A tryptophan sits in a loop of our target, just past the end of a strand, with aromatic, aliphatic and small polar residues for neighbours. The target is an SMI1/KNR4 family protein from Streptomyces, and our binder is a nanobody. Nothing here is measured: every structure and every effect on binding is a computed prediction.

Here is the target: MLRPAGWEPLSEDVRRTLELLLAGDSDDERRFRAQIPYTVMRASDCACPCVYLDVDTDAVAAVPTEKRTAVVAGASLCDADGGYDGSVSLFAVDGALADLQFCDWEDEGPGGRRLWEWLGYVYPG

And here is the starting nanobody: QLQLVESGGGLVQAGGSMRLSCAASRNIDYYEVGWHRQAPGKQRELVAKILDTFTYYADSVKGRFTISRDNTKNTVYLQMNSLKVEDTAVYYCAAIDAFSQQKYWGQGTQVTVSS

Predicted structure:
């Protein structure tokens, strides 16, 4: 499998975050979760821990969506005390995982925690 | 630039119901829209939020409040039932562009629950 230039294997942090966001039992969640082993990442240009994703759709099927760009999973972000920090959204474009976007109201990031430790309530699929 | 205008607040008796509206100046399909509230002397807290079909509720309002959206009117609603005195606060509509991370706040609407 050829990796696009400038892209890296998923970090453990990102991989676990994707697995938790897509952990439900719906058909679409299972199909997007199947893309994770074929996905590489690149940090976005923003100050947030957001990442771009690229799926090898020659190796795994795209998942049809009603819109070309779709939010396919998400969660709240919580501090260590359970307070609301913001949200994370997982996007697909043309049926392939494309962006993991963190929106943090204070713009301070996870504060030394792993991205998956920052997740609060994972929205049902 | 996204503009958010809240309406529907006012005075209501405990046990009563009220619906808040948040009208957006343009299409909000890819915005996370939420209701936050701030009671006197307290920190602002998230009450409920919606992104596409995904919803979230604070524990203090689960089962009593319902957030919904009408994309044809670019409007998000908060239906508040079984209101308690502790629900008294200024309620703010807020939106976050899921792609740019740009944040927008409304001016707020007062909800007062009397016993």
């Amino acid at each position: 499998m050829l990796r696009p230039a400038g892209w890296e294997p998923l970090s453990e942090d990102v991989r676990r975050t994707l697995e938790l966001l897509l952990a439900g039992d719906s058909d679409d969640e299972r199909r997007f979760r199947a893309q994770i082993p074929y996905t590489v990442m690149r940090a976005s240009d923003c100050a947030c821990p957001c990442v771009y994703l690229d799926v090898d759709t020659d190796a795994v099927a795209a998942v049809p969506t009603e819109k070309r760009t779709a939010v396919v999973a998400g969660a709240s972000l919580c501090d260590a005390d359970g307070g609301y920090d913001g949200s994370v959204s997982l996007f697909a474009v043309d049926g392939a995982l494309a962006d993991l976007q963190f929106c943090d109201w204070e713009d301070e990031g996870p504060g030394g925690r792993r991205l998956w430790e920052w997740l609060g309530y994972v929205y049902p699929g | 630039q996204l503009q958010l205008v809240e309406s529907g607040g006012g005075l209501v008796q405990a046990g009563g119901s009220m619906r808040l509206s948040c009208a957006a100046s343009r299409n909000i399909d890819y915005y996370e829209v939420g209701w936050h509230r701030q009671a006197p002397g307290k920190q602002r807290e998230l009450v409920a939020k919606i992104l596409d079909t995904f919803t979230y509720y604070a524990d203090s309002v689960k089962g009593r409040f319902t957030i919904s959206r009408d994309n044809t009117k670019n409007t998000v609603y908060l239906q508040m039932n079984s209101l308690k005195v502790e629900d008294t606060a200024v309620y703010y509509c807020a939106a976050i562009d899921a792609f740019s991370q740009q944040k927008y706040w409304g001016q707020g609407t007062q909800v007062t629950v009397s016993s």

We number sequentially along each chain, without an antibody scheme. Each round makes substitutions in the best nanobody so far, which we call the baseline, and is judged against it.

We begin with Tyr30Leu, in CDR1. The starting design has no reliable placement on the target, so we cannot say what this tyrosine touches. Predicted affinity is about the same. The leucine version is equally hard to place, and we keep the original.

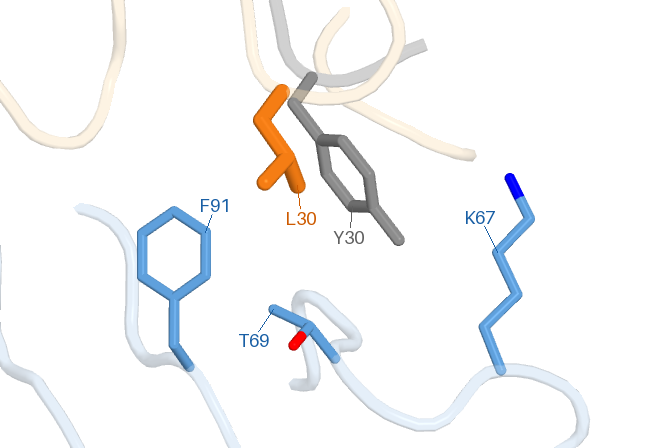
Tyr30Leu, with the old side chain in gray, the new one in orange, and target Lys67, Thr69 and Phe91 in blue. Here and below, any dashes link polar atoms that lie close in one sampled model; the text counts only contacts that most of the models share.

Round two pairs Thr55Ile in CDR2 with Gln102Ala in CDR3, again with no known contacts to go on. The pair is predicted to be advantageous and becomes the baseline. The nanobody now settles into a defined position, yet Ile55 only grazes target Tyr123, and Ala102 has no consistent partner. Those contacts don't explain the gain, and we cannot credit either substitution alone.

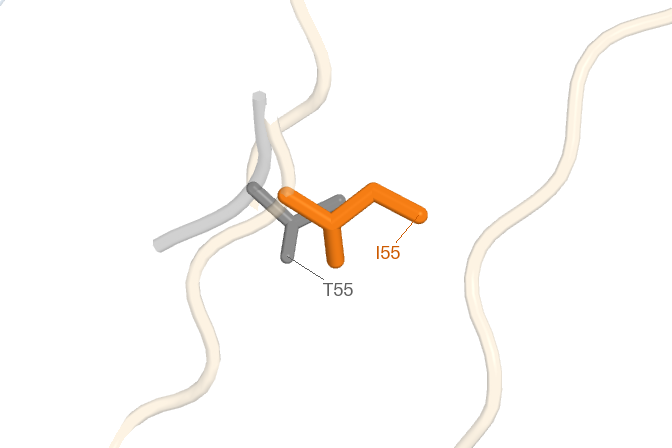
Thr55Ile, with no target residue close enough to draw.

Next come Tyr56Lys in CDR2 and Ala95Asp in CDR3. The tyrosine rests against target Tyr121, and the alanine brushes target Trp105. Predicted affinity is far lower, and the complex loses its definition. Both substitutions bring charge toward aromatic surface, so either could be responsible.

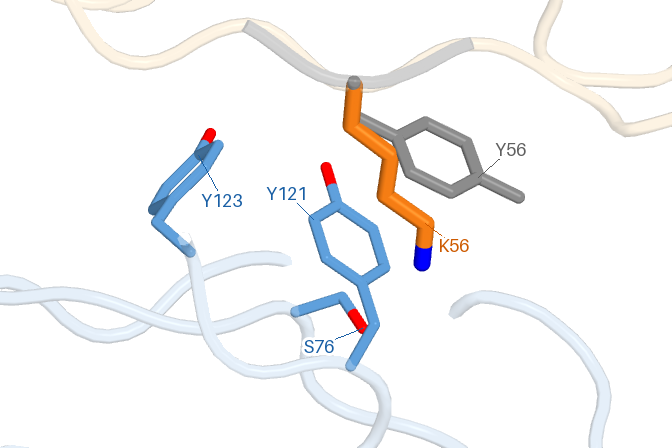
Tyr56Lys, laid onto the earlier design's pose, with target Ser76, Tyr121 and Tyr123.

Round four tries Tyr30Phe and Glu32Met in CDR1. Tyr30 lies against target Thr69 and hydrogen-bonds to its backbone, while Glu32 bonds to target Ser87 and Tyr123. This combination is predicted to be severely damaging. No dependable binding mode emerges, perhaps because polar groups disappear from both positions at once.

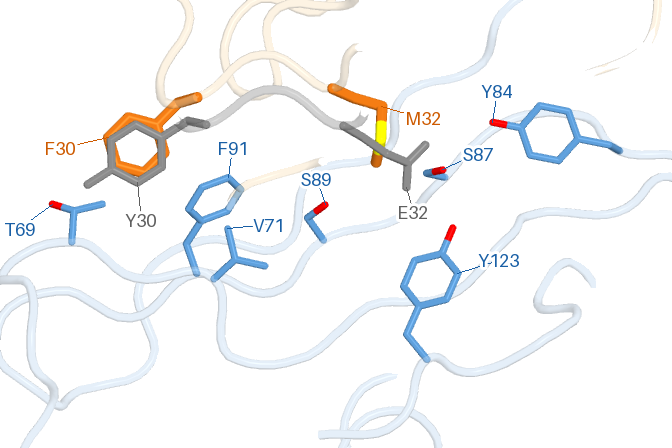
Tyr30Phe and Glu32Met among target residues including Thr69, Ser87 and Tyr123.

Now take Leu51Tyr, at a CDR2 leucine that nestles against target Val71. The variant has much lower predicted affinity and cannot be placed reliably. A plausible reading is that a long, rigid ring fits poorly where two aliphatic side chains meet.

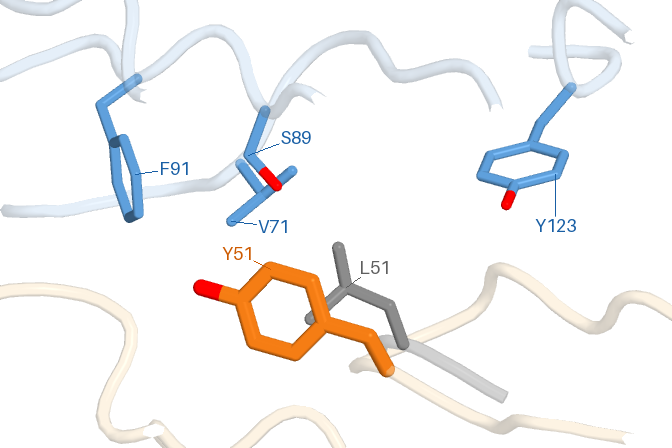
Leu51Tyr beside target Val71, Ser89, Phe91 and Tyr123.

In round six, Gln101Leu replaces a CDR3 glutamine lying along target Phe102 and Cys103. It is predicted to be highly damaging, leaving no clear interface. Leucine is similar in size but has no amide, which suggests that this target strand prefers a partner able to hydrogen-bond.

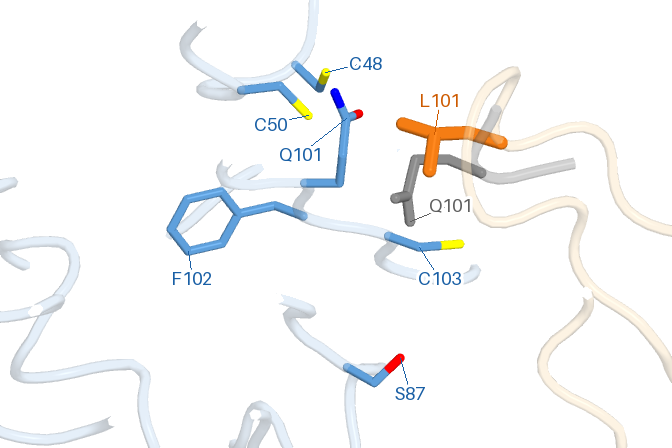
The binder's Gln101Leu near target residues including Cys48, Cys50, Phe102 and Cys103.

Tyr30Arg returns us to the tyrosine that meets target Thr69. Predicted affinity drops sharply, and the nanobody's position becomes uncertain. Arginine can donate hydrogen bonds too, but a flexible, charged chain may be a poor stand-in for a ring.

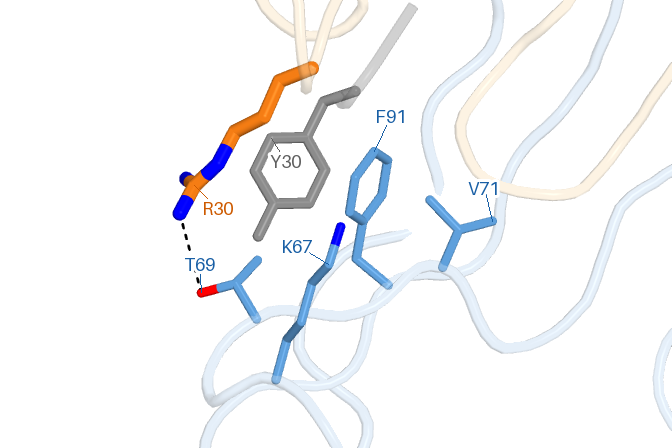
Tyr30Arg with target Lys67, Thr69, Val71 and Phe91.

Round eight combines Asp29Glu and Tyr30Glu. The aspartate just reaches target Lys67, next to the tyrosine's contact with target Thr69. Together they are predicted to be very damaging, and no trustworthy complex results. Extra acid might seem to suit a nearby lysine, but losing the ring may cost more, though we cannot separate the two effects.

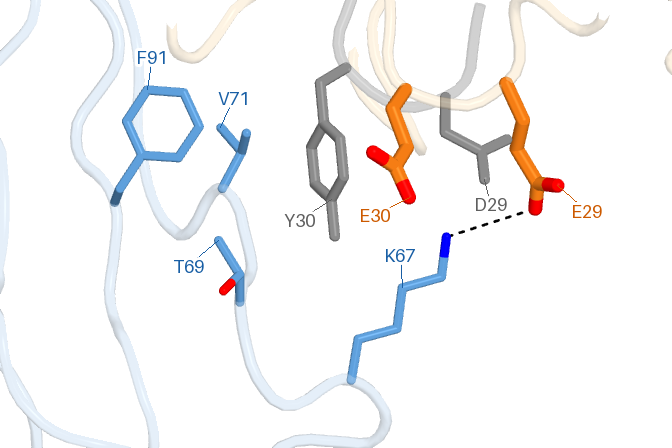
Asp29Glu and Tyr30Glu with target Lys67, Thr69, Val71 and Phe91.

What about Gln101Trp, at the glutamine alongside target Phe102 and Cys103? Predicted affinity is far lower, with no settled arrangement to inspect. Since both a medium and a large hydrophobe do poorly, the slim, polar character of glutamine probably matters.

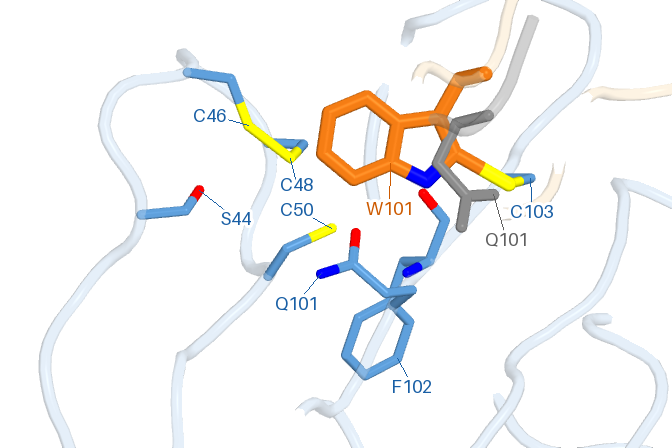
The binder's Gln101Trp near target residues including Cys46, Cys48, Cys50, Phe102 and Cys103.

Round ten brings Tyr56Gly and Ala98Ile. The tyrosine leans on target Tyr121, and the CDR3 alanine on target Phe91. The pair is predicted to be strongly damaging, and the interface is no longer resolved. Removing a ring could leave a gap, enlarging the alanine could cause crowding, or both.

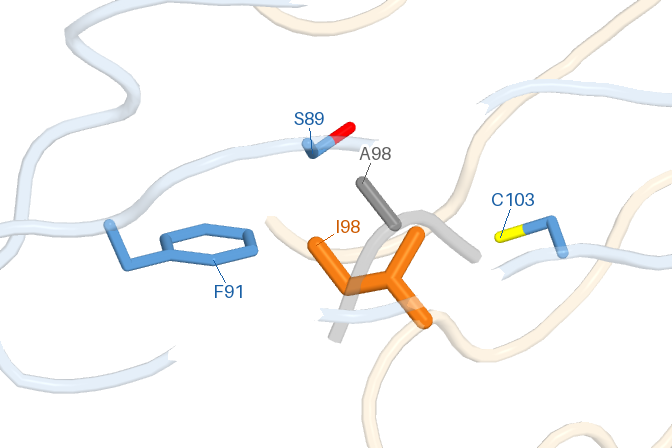
Ala98Ile beside target Ser89, Phe91 and Cys103.

Then we have Glu32Tyr with Gln101Val. The glutamate bonds to target Ser87 and Tyr123, and the glutamine contacts target Phe102 and Cys103. Predicted affinity is much lower, and the variant finds no convincing position. Valine fits the pattern of hydrophobes faring badly at binder position 101, but the bulky tyrosine may contribute.

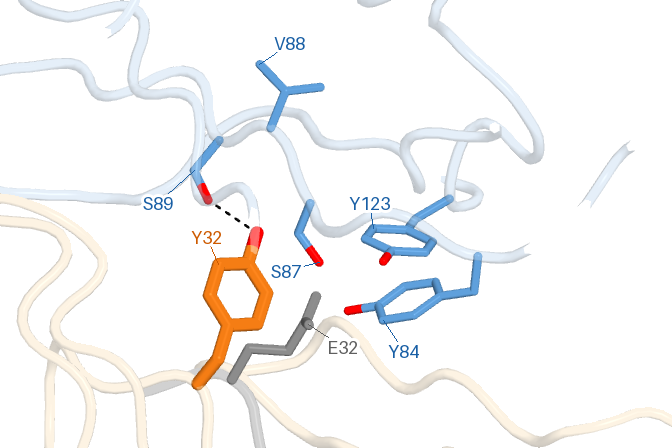
Glu32Tyr among target residues including Tyr84, Ser87 and Tyr123.

Round twelve, Tyr56Phe, removes the hydroxyl from the ring that meets target Tyr121. It is predicted to be tolerated, with essentially no change, so the baseline stays. Phenylalanine contacts target Tyr121 and Tyr123. Elsewhere, binder His36 shifts from target Tyr84 to Trp105, and binder Lys49 gains hydrogen bonds to target Tyr84 and the Gly86 backbone. The hydroxyl appears dispensable.

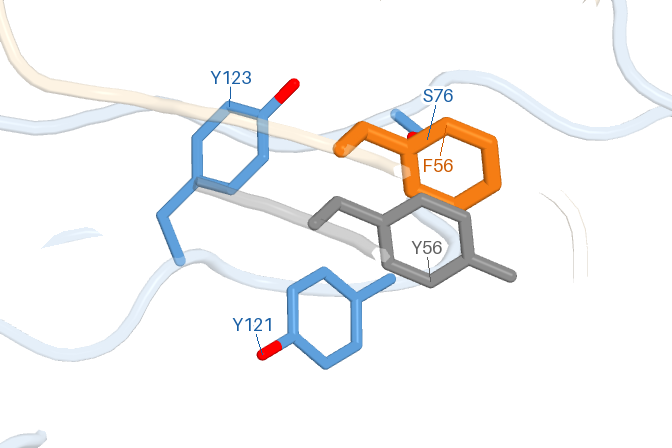
Tyr56Phe with target Ser76, Tyr121 and Tyr123.

Tyr56Ser does the converse at that contact with target Tyr121, keeping a hydroxyl and removing the ring. Here predicted affinity is far lower, and the binding mode is unclear. Taken with phenylalanine, this points to aromatic packing as the job of position 56.

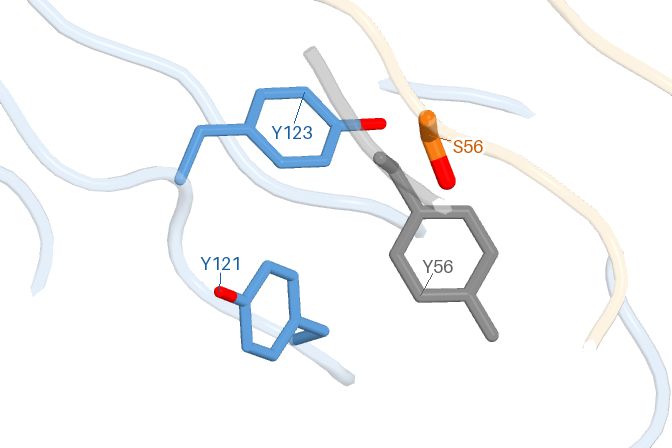
Tyr56Ser with target Tyr121 and Tyr123.

Round fourteen joins Tyr30Leu to the reversion Ile55Thr, altering the contact with target Thr69 and the light touch on target Tyr123. Predicted affinity is lower, and we lose a reliable placement. Either substitution may be responsible. Tyr30Leu makes no difference in round one, but that design has no defined interface to lose.

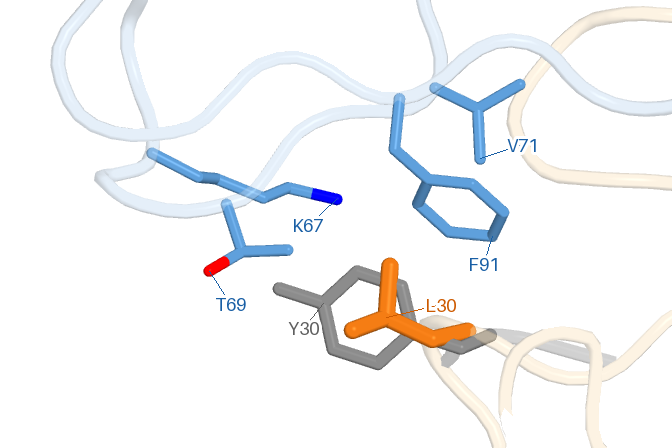
Tyr30Leu with target Lys67, Thr69, Val71 and Phe91.

Next is Thr53Arg, at a CDR2 threonine with no lasting target contact. It is predicted to be strongly advantageous, and we carry it forward. Arginine hydrogen-bonds to the backbone of target Val71, probably because it reaches where threonine cannot. Binder Glu32 and His36 also gain contacts with target Trp105, and binder Phe54 trades target Val72 for Gly74. Meanwhile His36 leaves target Tyr84, and binder Lys49 loses its bond to target Ser87.

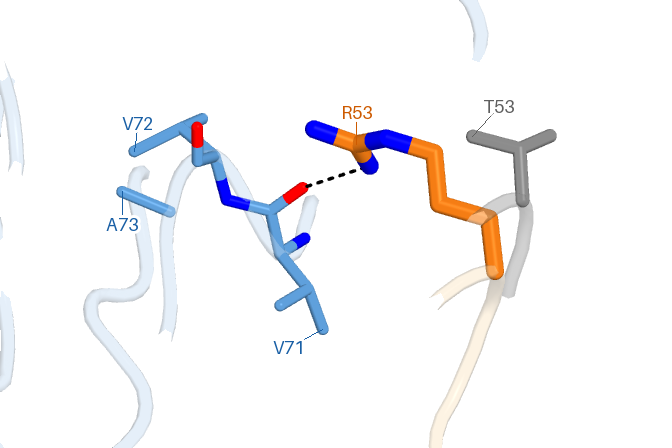
Thr53Arg beside target Val71, Val72 and Ala73.

On this baseline, round sixteen makes Glu32Leu and Ile96Phe. Glu32 now bonds to target Ser87 and Trp105, while Ile96, in CDR3, sits against target Cys103 and Trp105. Predicted affinity is much lower. Leu32 touches target Cys103 instead, Phe96 adds target Asp104, and binder Lys49 gains bonds to target Ser76 and Ser87. The added contacts don't account for the loss; perhaps the leucine suits its polar surroundings badly, or the ring is too rigid.

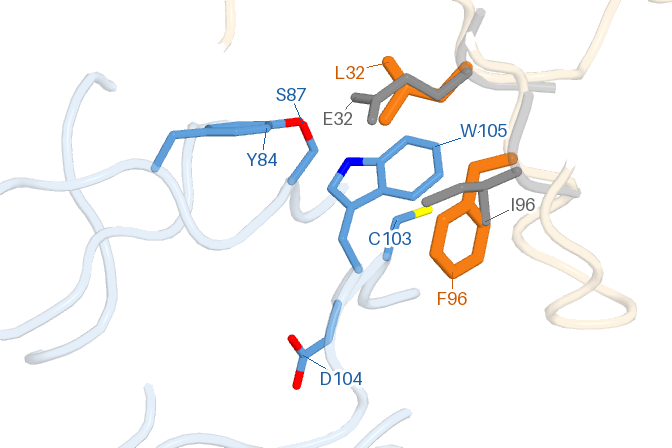
Glu32Leu and Ile96Phe with target Tyr84, Ser87, Cys103, Asp104 and Trp105.

Ala94Tyr and Phe99Asn follow, both in CDR3. The alanine abuts target Trp105, and the phenylalanine covers target Phe91, Asp99 and Gln101. These are predicted to be severely damaging, with no well-defined complex. Crowding at the tryptophan and lost hydrophobic cover are both plausible causes.

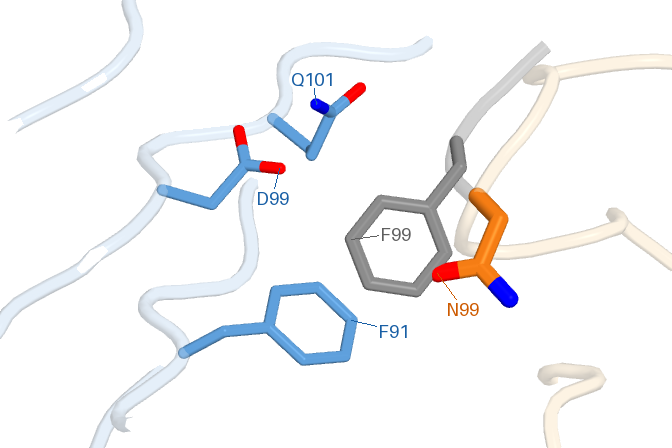
Phe99Asn with target Phe91, Asp99 and Gln101.

Round eighteen makes Glu32Thr and Ile96Met, at the glutamate bonded to target Ser87 and Trp105 and the isoleucine against target Cys103 and Trp105. Predicted affinity is higher, and both join the baseline. Thr32 only skims target Tyr84, Ser87, Ser89 and Tyr123, so the glutamate's bonds appear replaceable. Met96 spreads across target Gly86, Cys103, Asp104 and Trp105. Binder Lys49 gains the same serine bonds as in round sixteen, so those alone cannot explain the improvement. A small polar residue and a flexible hydrophobe may simply fit well together.

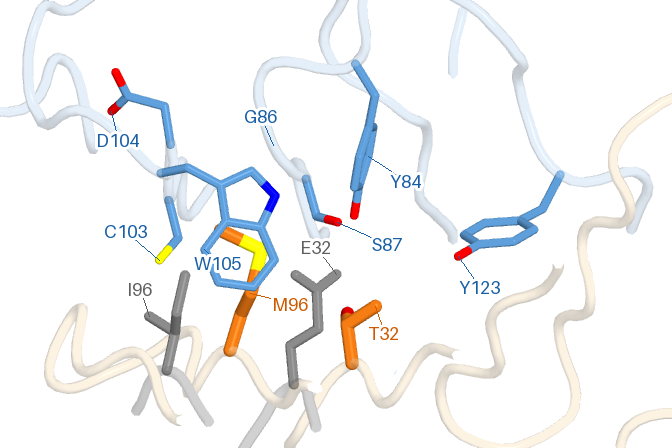
Glu32Thr and Ile96Met among target residues including Gly86, Ser87, Cys103 and Trp105.

Now consider Ala98Leu, at the alanine facing target Phe91. It is predicted to be highly damaging. Leucine still touches that ring, and binder Lys49 gains bonds to target Tyr84 and Tyr123. But binder Tyr30 loses target Val71 and Phe91, and binder Asp52 loses Val71 too. The extra bulk probably displaces the neighbouring loops, which would also fit the earlier result with isoleucine.

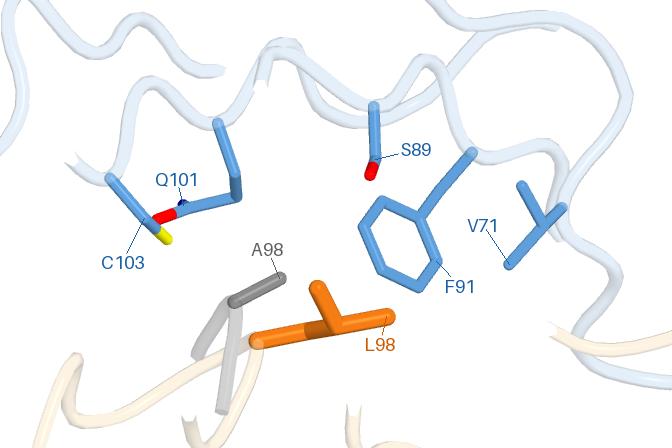
Ala98Leu among target residues including Val71, Ser89 and Phe91.

The best design is therefore that of round eighteen, carrying Glu32Thr, Thr53Arg, Thr55Ile, Ile96Met and Gln102Ala. Its interface is confidently modelled, and its predicted affinity is far higher than at the start.

Here is its sequence: QLQLVESGGGLVQAGGSMRLSCAASRNIDYYTVGWHRQAPGKQRELVAKILDRFIYYADSVKGRFTISRDNTKNTVYLQMNSLKVEDTAVYYCAAMDAFSQAKYWGQGTQVTVSS

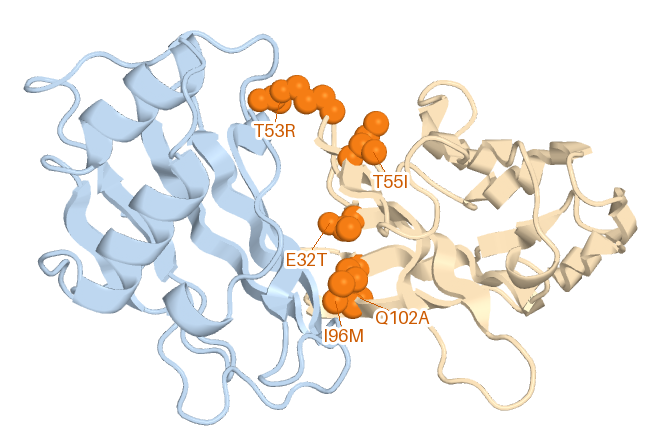
The whole final complex, with the target in pale blue, the binder in pale orange, and side chains that differ from the start as orange spheres.

So what does this target want? Around its Trp105, the predictions favor close packing from the binder's small Ala94, flexible Met96 and own framework Trp105, with binder Lys103 forming a salt bridge to target Asp107. They favor glutamine at binder position 101, bonded to the backbone of target Phe102, and a small residue at 98 with a ring at 99, both against target Phe91.

Around target Thr69 and Val71, they favor backbone hydrogen bonds from binder Tyr30 and Arg53, supported by the packing of Leu51 and Phe54, with binder Asp29 pairing with target Lys67. Binder position 56 suits either tyrosine or phenylalanine against target Tyr121. Binder Lys49 reaches target Ser76 and Ser87, and threonine suits binder position 32, at least alongside Met96.

What the predictions disfavor in the binder is extra bulk at 51 or 98, a hydrophobe at 101, replacing the tyrosine at 30 once the interface has formed, and losing the ring at 56.